An aspartate on a helix of the target, an HMA domain-containing protein from Bacillota, lies between two kinds of surface: acidic neighbours on one side and a leucine-centred hydrophobic patch on the other. The binder is an antibody Fv.

Target sequence: MTVINVEGMHCEKCVERIEKAMNEAGLDYKVSLADKTVEIDGCEHCVKTAMEILDDLGFDGEIEA

Starting design: VH: QVQLVQSGAEVKKPGASVKVSCKASGYNFLLRVIHWVRQAPGQGLEWVGWIYPGADITFYAQKFRGRVTMTRDTSISTAYMELSRLRSDDTAVYYCARLRRIVSPGDGFYWGRGTLVTVSS VL: QAVLTQPPSVSGAPGQRVTISCTGSSSNSGAGKYVHWYQQLPGTAPKLLIYGNNKRASGVPDRFSGSKSGTSASLAITGLQAEDEADYYCQSLGPYDPSWVFGGGTQLTVL

Predicted structure:
């Protein structure tokens, strides 16, 4: 499980956009608006895909160490 | 290789609508945002909006809200931009493009060749 | 709404150095975290030149360089050549939403 910090995720519409895109990509994920995180369950390829989606939607994702 | 192939030039009268197409190939159409950018003759680039085709998510520049609609047909990997209630100052070349905001050294930026839309009485 | 300001034109002789500025407005419409630069030759679509403030796109000669400081970004071209005569645009993301902003463009003339 990889945690991605998404500081730009400020509202439920942000969450909805992220969820729709992650669902279309077939990713196993968990979004927390309160923590401003997206968690990805999967390989490096799944995490890379998630980061590209976040970038395309206008979010700056940072993988937690 | 990534290609973005746009529909041909259009001539329209004021008050009409135009729909420009952008057929994508060489990548997964569903997973990348397509931007629309226009350029009036002798002018600079002006961002119109973007669509995320996989989930049909759109975001439009404020200037165009209420007049622009971006759609797609995922079965033929094609994005569309429709602009309504045309006026003479909408005359421009309309580009579709794959752009990025964050550094990604292996991932390119790609532009269609543009579609000239002329609005004249 | 965000605005990126570029000089309308710059010029230089072959072999010289020129710079093109890209500055956000004073109303917090400054250049975002990452600034990209595009070259547009007459009659063609724009082409990526510099991405992520200072990284050259594939095939771009090292005489092109970019930098960013605060709300201001700069493109520098050294060893100016005739084929560098083009329009140059900076581009960034808006500070609070996924809107995109292009600079007004700079026409470079090689004398």
């Amino acid at each position: 499980m990889t945690v991605i910090n998404v500081e730009g995720m400020h509202c439920e519409k942000c969450v909805e956009r992220i969820e729709k895109a992650m669902n279309e990509a077939g990713l196993d994920y968990k979004v927390s608006l309160a923590d401003k995180t997206v968690e990805i369950d999967g390989c490096e390829h799944c995490v890379k895909t998630a980061m590209e989606i976040l970038d395309d939607l206008g979010f700056d994702g940072e993988i937690e160490a | 290789q990534v290609q973005l192939v746009q529909s041909g030039a259009e001539v329209k009268k004021p008050g009409a609508s135009v729909k420009v197409s952008c057929k994508a190939s060489g990548y997964n159409f569903l997973l990348r945002v397509i931007h629309w950018v226009r350029q009036a003759p002798g002018q600079g680039l002006e961002w119109v909006g973007w669509i995320y085709p996989g989930a049909d998510i759109t975001f439009y520049a404020q200037k165009f809200r209420g007049r622009v609609t971006m759609t797609r047909d995922t079965s033929i990997s094609t994005a569309y931009m429709e602009l309504s209630r045309l006026r003479s100052d909408d005359t421009a070349v309309y580009y579709c493009a794959r752009l990025r905001r964050i550094v990604s050294p292996g991932d390119g930026f790609y532009w269609g060749r543009g579609t000239l839309v002329t609005v004249s009485s | 709404q965000a605005v990126l300001t570029q000089p309308p034109s710059v010029s230089g002789a072959p072999g010289q150095r020129v710079t093109i500025s890209c500055t956000g407005s004073s109303s917090n419409s400054g250049a975002g975290k990452y600034v990209h630069w595009y070259q547009q030759l007459p009659g063609t679509a724009p082409k990526l030149l510099i991405y992520g403030n200072n990284k050259r796109a594939s095939g771009v000669p090292d005489r092109f360089s970019g930098s960013k400081s605060g709300t201001s970004a700069s493109l520098a071209i050294t060893g100016l050549q005739a084929e560098d005569e083009a329009d140059y645009y900076c581009q960034s993301l808006g500070p609070y939403d996924p809107s995109w902003v292009f600079g007004g463009g700079t026409q470079l003339t090689v004398l």

That aspartate is D56, and the leucine is L57. Binder residues are marked HC (heavy chain) or LC (light chain), unmarked residues are the target's, and numbering is sequential along each chain. All structures and binding effects here are computed predictions, not laboratory measurements.

Round 1 makes HC V33->S + HC G54->R. The CDR-H1 valine rests against D56 and hydrogen-bonds to it through its own backbone, while the CDR-H2 glycine only grazes E24. Once these changes are made, the binder is predicted to grip far more tightly than the starting design. Serine adds a hydrogen bond to the D56 backbone, arginine lies against E24 and A25, and HC R32 gains a salt bridge to E52. A small hydroxyl plausibly suits that exposed backbone, though either change could be responsible. This becomes the baseline.

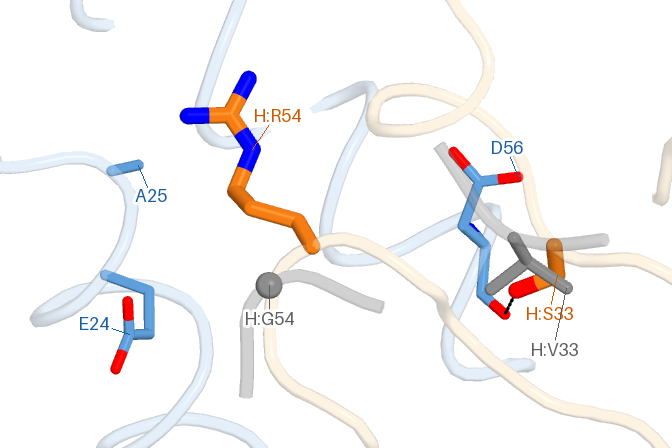
HC V33->S + HC G54->R beside E24, A25 and D56, with old side chains gray, new ones orange and target residues blue. Each close-up shows one of several predicted models, with close polar atoms joined by dashes; the text follows the consensus of the predictions, so the two can differ.

Round 2 tries HC R32->G + LC K33->R. The arginine forms salt bridges with E52 and D56, and the CDR-L1 lysine with D60 and E62. With these installed, the design is expected to prove an inferior binder. Glycine offers D56 only a backbone hydrogen bond, HC R100 shifts from D55 to D56, and LC R33 keeps E62 but loses D60. Reduced charge pairing is the likely cost.

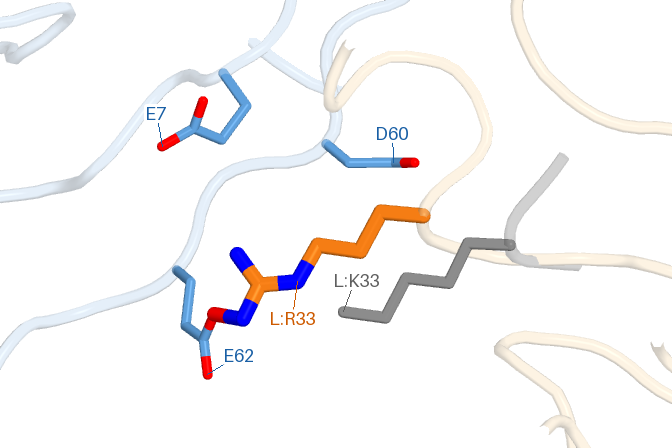
LC K33->R near E7, D60 and E62.

Round 3 combines HC R32->K + HC R54->T + HC D56->I. The first arginine pairs with E52 and D56, the second contacts E24 and A25, and the binder's aspartate brushes K20. Honestly, this mutant looks like a large step backward in the prediction. No reliable binding arrangement emerges, so contacts cannot identify the cause.

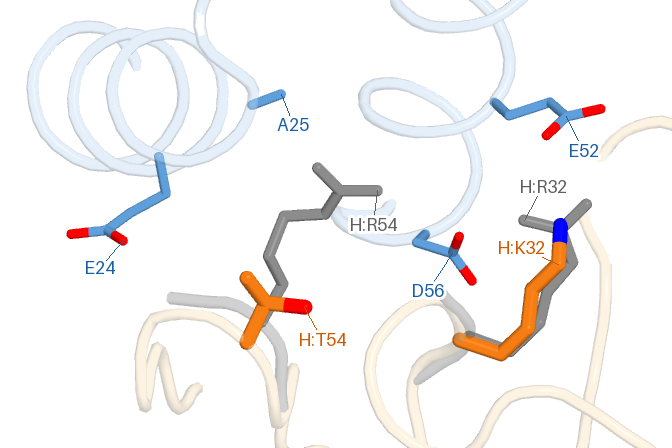
HC R32->K + HC R54->T with E24, A25, E52 and D56.

Round 4 makes HC R32->H + HC A55->Y. The arginine bridges E52 and D56; the alanine nestles against K20 and E24, its backbone bonded to K20. Once both are changed, the modelled grip is far looser than the baseline's. The complex cannot be placed with confidence. Histidine is mostly neutral and tyrosine may crowd the helix, so either could contribute.

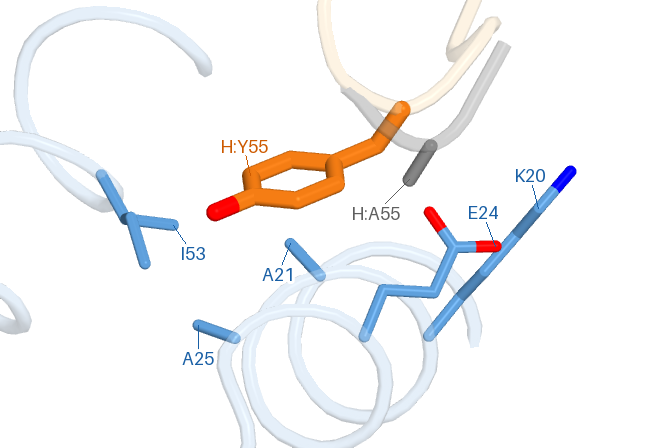
HC A55->Y among K20, A21, E24, A25 and I53.

Round 5 tests HC R54->Y + LC K33->Y, replacing the arginine against E24 and A25 and the lysine paired with D60 and E62. With both tyrosines installed, the design is predicted to be a much inferior binder. Its position on the target is uncertain, but losing positive charge beside acidic residues is a plausible cause.

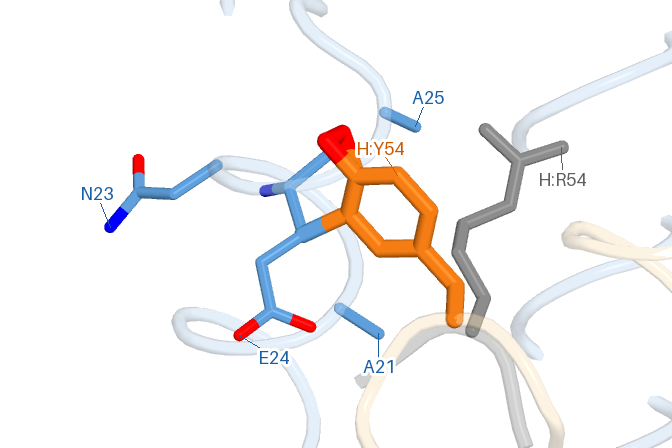
HC R54->Y near A21, N23, E24 and A25.

Round 6 brings HC R32->K + HC Y52->H + HC I57->L. The arginine pairs with E52 and D56. Tyrosine and isoleucine both cover A21 and L57, the former also touching D56, the latter R17 and K20. As modelled, this mutant looks like a major step backward. No dependable complex forms; a disturbed hydrophobic fit or lysine's shorter reach might explain it.

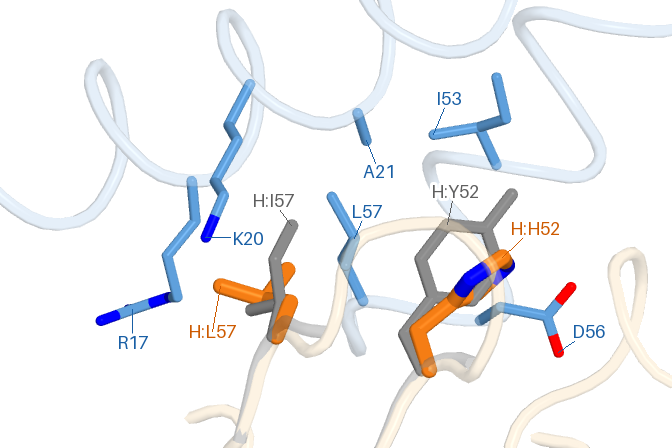
HC I57->L + HC Y52->H laid onto the earlier pose, near R17, K20, A21, D56 and L57.

Round 7 changes CDR-L3 with LC L93->K + LC P98->S + LC W100->Y. Leucine and proline rest on G58, and tryptophan has no consistent contact. Once these are made, the binder is expected to grip more tightly than the baseline. Lysine lies along G58 and F59 and pairs with D60, serine hydrogen-bonds to the L57 backbone, and tyrosine meets G58. Polar groups seem to suit this edge of the site, though the credit cannot be divided. All three enter the baseline.

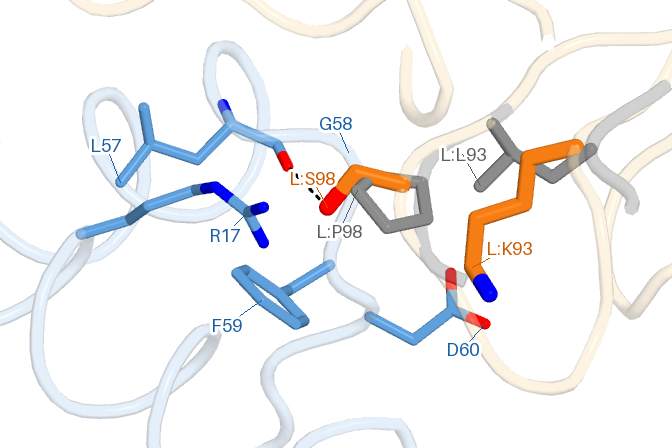
LC L93->K + LC P98->S with R17, L57, G58, F59 and D60.

Round 8 tries HC R32->L + HC R54->Y + HC T58->N. The old residues respectively bridge E52 and D56, touch A25 and skim R17. With these installed, the computed result is a far inferior binder. There is no trustworthy pose to inspect, although leucine's inability to pair with acids is a reasonable suspect.

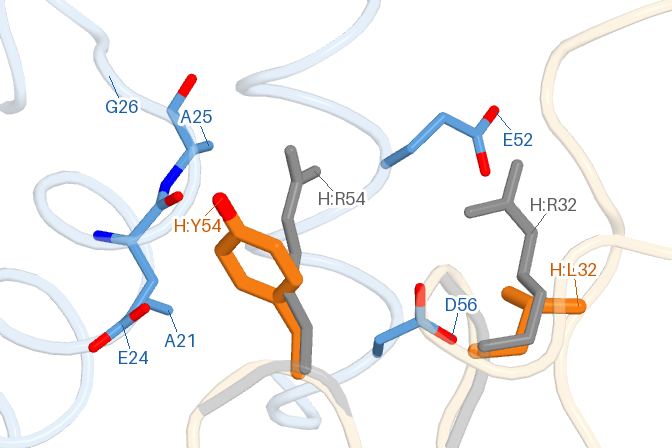
HC R54->Y + HC R32->L overlaid on the earlier pose, near E24, A25, E52 and D56.

Round 9 makes HC R54->L + LC D97->G + LC S98->A. Arginine touches A25, aspartate grazes H10 and G58, and serine bonds to the L57 backbone. Honestly, the prediction looks like a step backward. Leucine contacts E24 and A25 and alanine meets G58, but the serine's hydrogen bond disappears and LC K93 leaves G58. That lost bond, or a loop loosened by glycine, may be responsible.

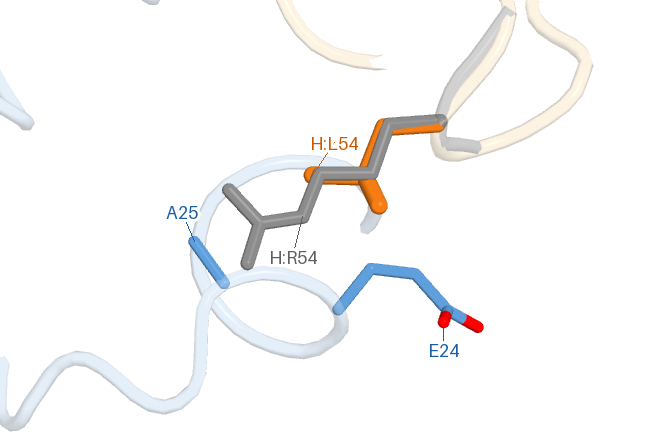
HC R54->L beside E24 and A25.

Round 10 combines HC R32->K + LC Y96->H + LC S98->Y. Arginine bridges E52 and D56, tyrosine holds H10, and serine bonds to L57. Once they are replaced, the predicted grip is much looser than the baseline's. Lysine reaches only E52, histidine lets go of H10, and the new tyrosine trades the hydrogen bond for contact with C14 and F59. The added packing apparently cannot repay the lost polar interactions.

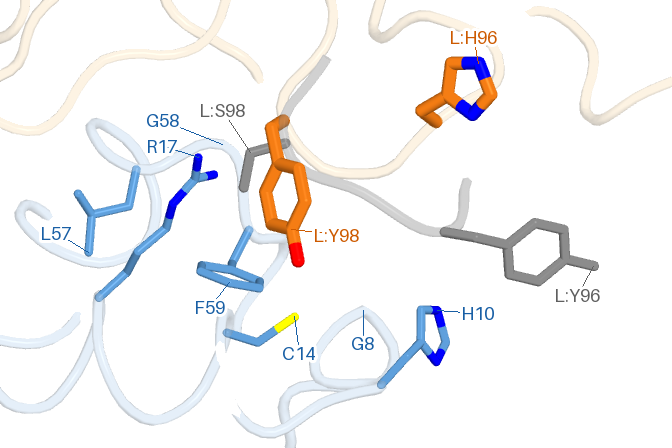
LC S98->Y + LC Y96->H around H10, C14, L57 and F59.

Round 11 tests HC S33->D + HC W50->L. Serine hydrogen-bonds to D56, and tryptophan covers L57. With this pair installed, the design is expected to prove far inferior. No convincing pose results. Aspartate would probably repel D56, and leucine would offer L57 less surface.

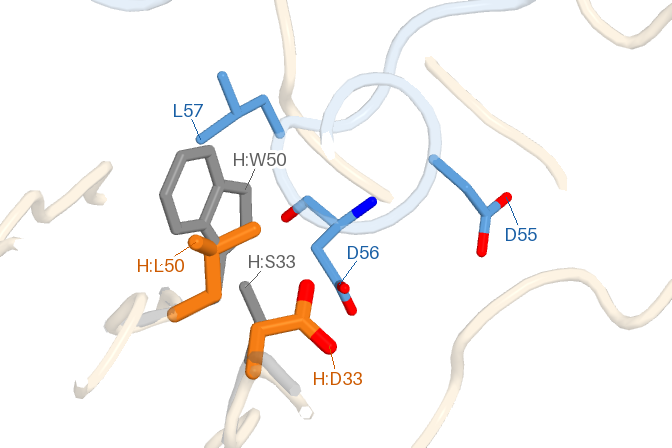
HC S33->D + HC W50->L placed on the earlier pose, beside D55, D56 and L57.

Round 12 makes HC L31->V + HC I57->F. Leucine hardly reaches D56, whereas isoleucine fits among R17, K20, A21 and L57. In the model, this mutant looks like a step backward. Valine stays peripheral, phenylalanine misses A21, and neighbouring contacts slip, including HC A55's bond to K20 and HC F59's hold on R17. The larger ring may displace CDR-H2.

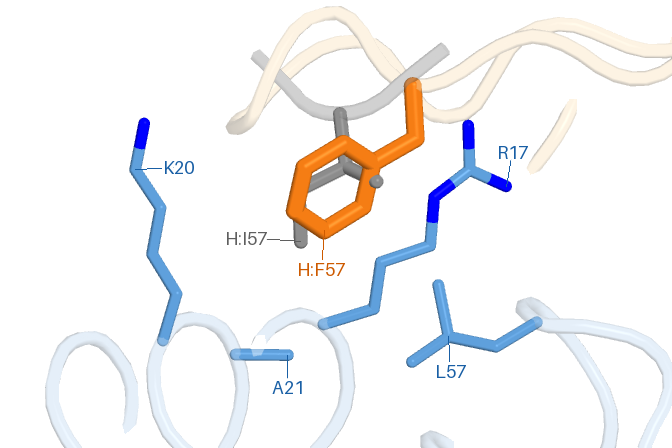
HC I57->F among R17, K20, A21 and L57.

Round 13 pairs HC L31->G + LC K33->Y. Leucine skims D56, and lysine forms a salt bridge with E62. Once these changes are made, the binder is predicted to hold far more loosely than the baseline. Glycine still skims D56, tyrosine finds no lasting contact, and HC R100 loses its bridge to E52. The missing charge is the more visible explanation, though glycine could also loosen CDR-H1.

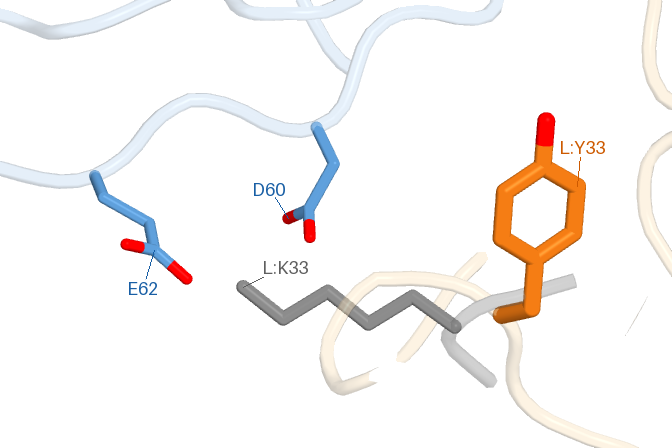
LC K33->Y beside D60 and E62.

Round 14 brings HC A55->Q + HC I57->W + HC F59->Q. Alanine contacts K20 and E24, isoleucine spans R17, K20, A21 and L57, and phenylalanine leans on R17. With these installed, the modelled binder is much inferior. HC Q55 hydrogen-bonds to E24, but tryptophan and HC Y52 both miss A21, and HC Q59 disengages. Close nonpolar fit seems to matter more here than added polar contacts.

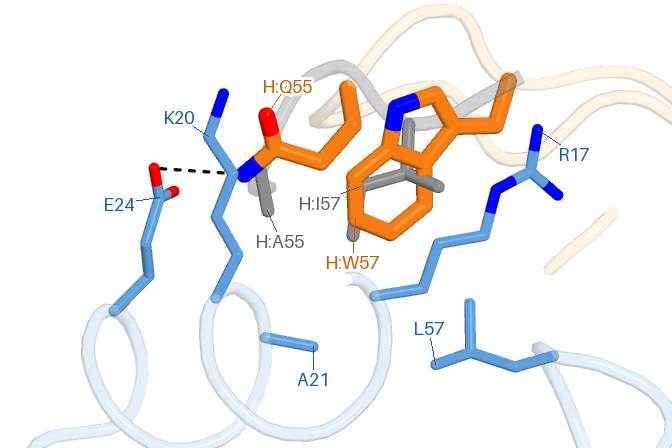
HC I57->W + HC A55->Q with R17, K20, A21, E24 and L57.

Round 15 tries HC L31->W + HC Y52->N + LC S98->F. Leucine grazes D56, tyrosine covers A21, D56 and L57, and serine bonds to the L57 backbone. Honestly, the computed result looks like a large step backward. The pose is unresolved; removing both an aromatic cover and a hydrogen bond from L57 may be why.

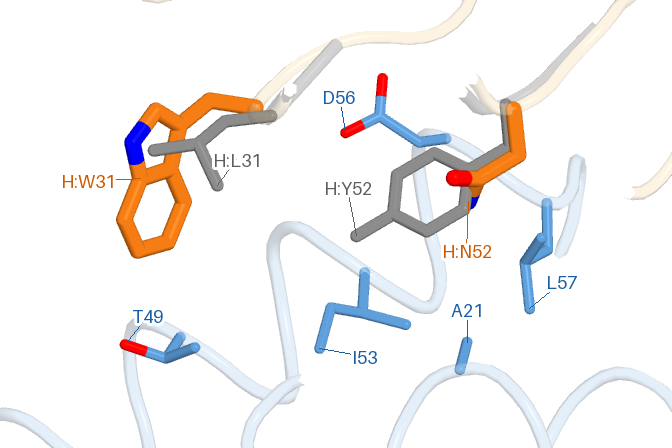
HC Y52->N + HC L31->W superimposed on the earlier pose, near A21, T49, I53, D56 and L57.

Round 16 makes HC R54->G + HC R100->I. The first arginine touches A25, and the second, in CDR-H3, pairs with E52 and D55. Once both are changed, the binder is predicted to grip more tightly than the baseline. Glycine only brushes E24 and isoleucine has no stable contact, so their own contacts do not explain the gain. HC R101 now lies against E52 and D55, while HC R32 leaves E52 and settles against D56. Less crowding among arginines may help. Both changes are kept.

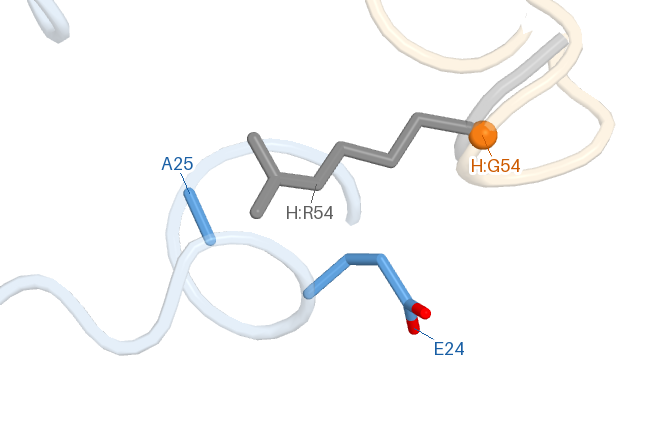
HC R54->G beside E24 and A25.

This is the best design overall, predicted to bind far better than the start, with a confidently modelled interface. It carries HC V33->S + HC R100->I + LC L93->K + LC P98->S + LC W100->Y, with HC position 54 back to glycine.

Final design: VH: QVQLVQSGAEVKKPGASVKVSCKASGYNFLLRSIHWVRQAPGQGLEWVGWIYPGADITFYAQKFRGRVTMTRDTSISTAYMELSRLRSDDTAVYYCARLIRIVSPGDGFYWGRGTLVTVSS VL: QAVLTQPPSVSGAPGQRVTISCTGSSSNSGAGKYVHWYQQLPGTAPKLLIYGNNKRASGVPDRFSGSKSGTSASLAITGLQAEDEADYYCQSKGPYDSSYVFGGGTQLTVL

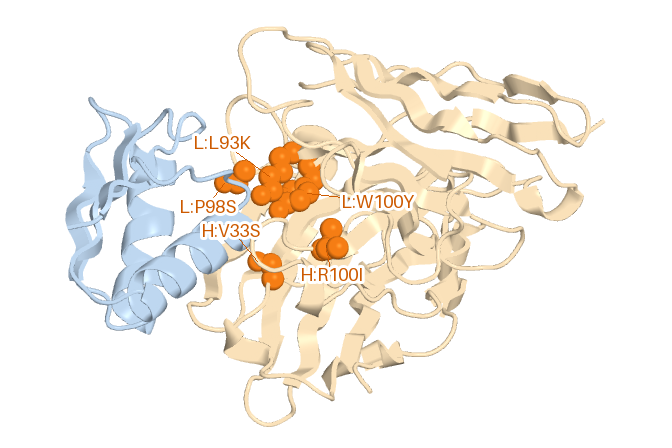
The final complex, with the target pale blue, the binder pale orange and side chains that differ from the start as orange spheres.

The predictions favor surrounding D56 with arginines at HC 32 and HC 101 and a small hydroxyl at HC 33, while the CDR-H3 backbone bonds to D55. Over the hydrophobic patch, they favor aromatic HC W50 and HC Y52, compact HC A55 and HC I57, and HC F59 against R17. Along the adjoining loop, they favor LC K93 pairing with D55 and D60, LC K33 near D60, LC S98 bonding to the L57 backbone and LC Y100 against G58. Positive charge needs the right placement, since arginine appears dispensable at HC 54 and HC 100.

Changes always come in groups here, so each positional preference is an inference. With that caveat, the predictions argue against replacing HC R32 or LC K33, putting an acid beside D56, shrinking the aromatics over L57, enlarging HC 55 or HC 57, and giving up the serine at LC 98.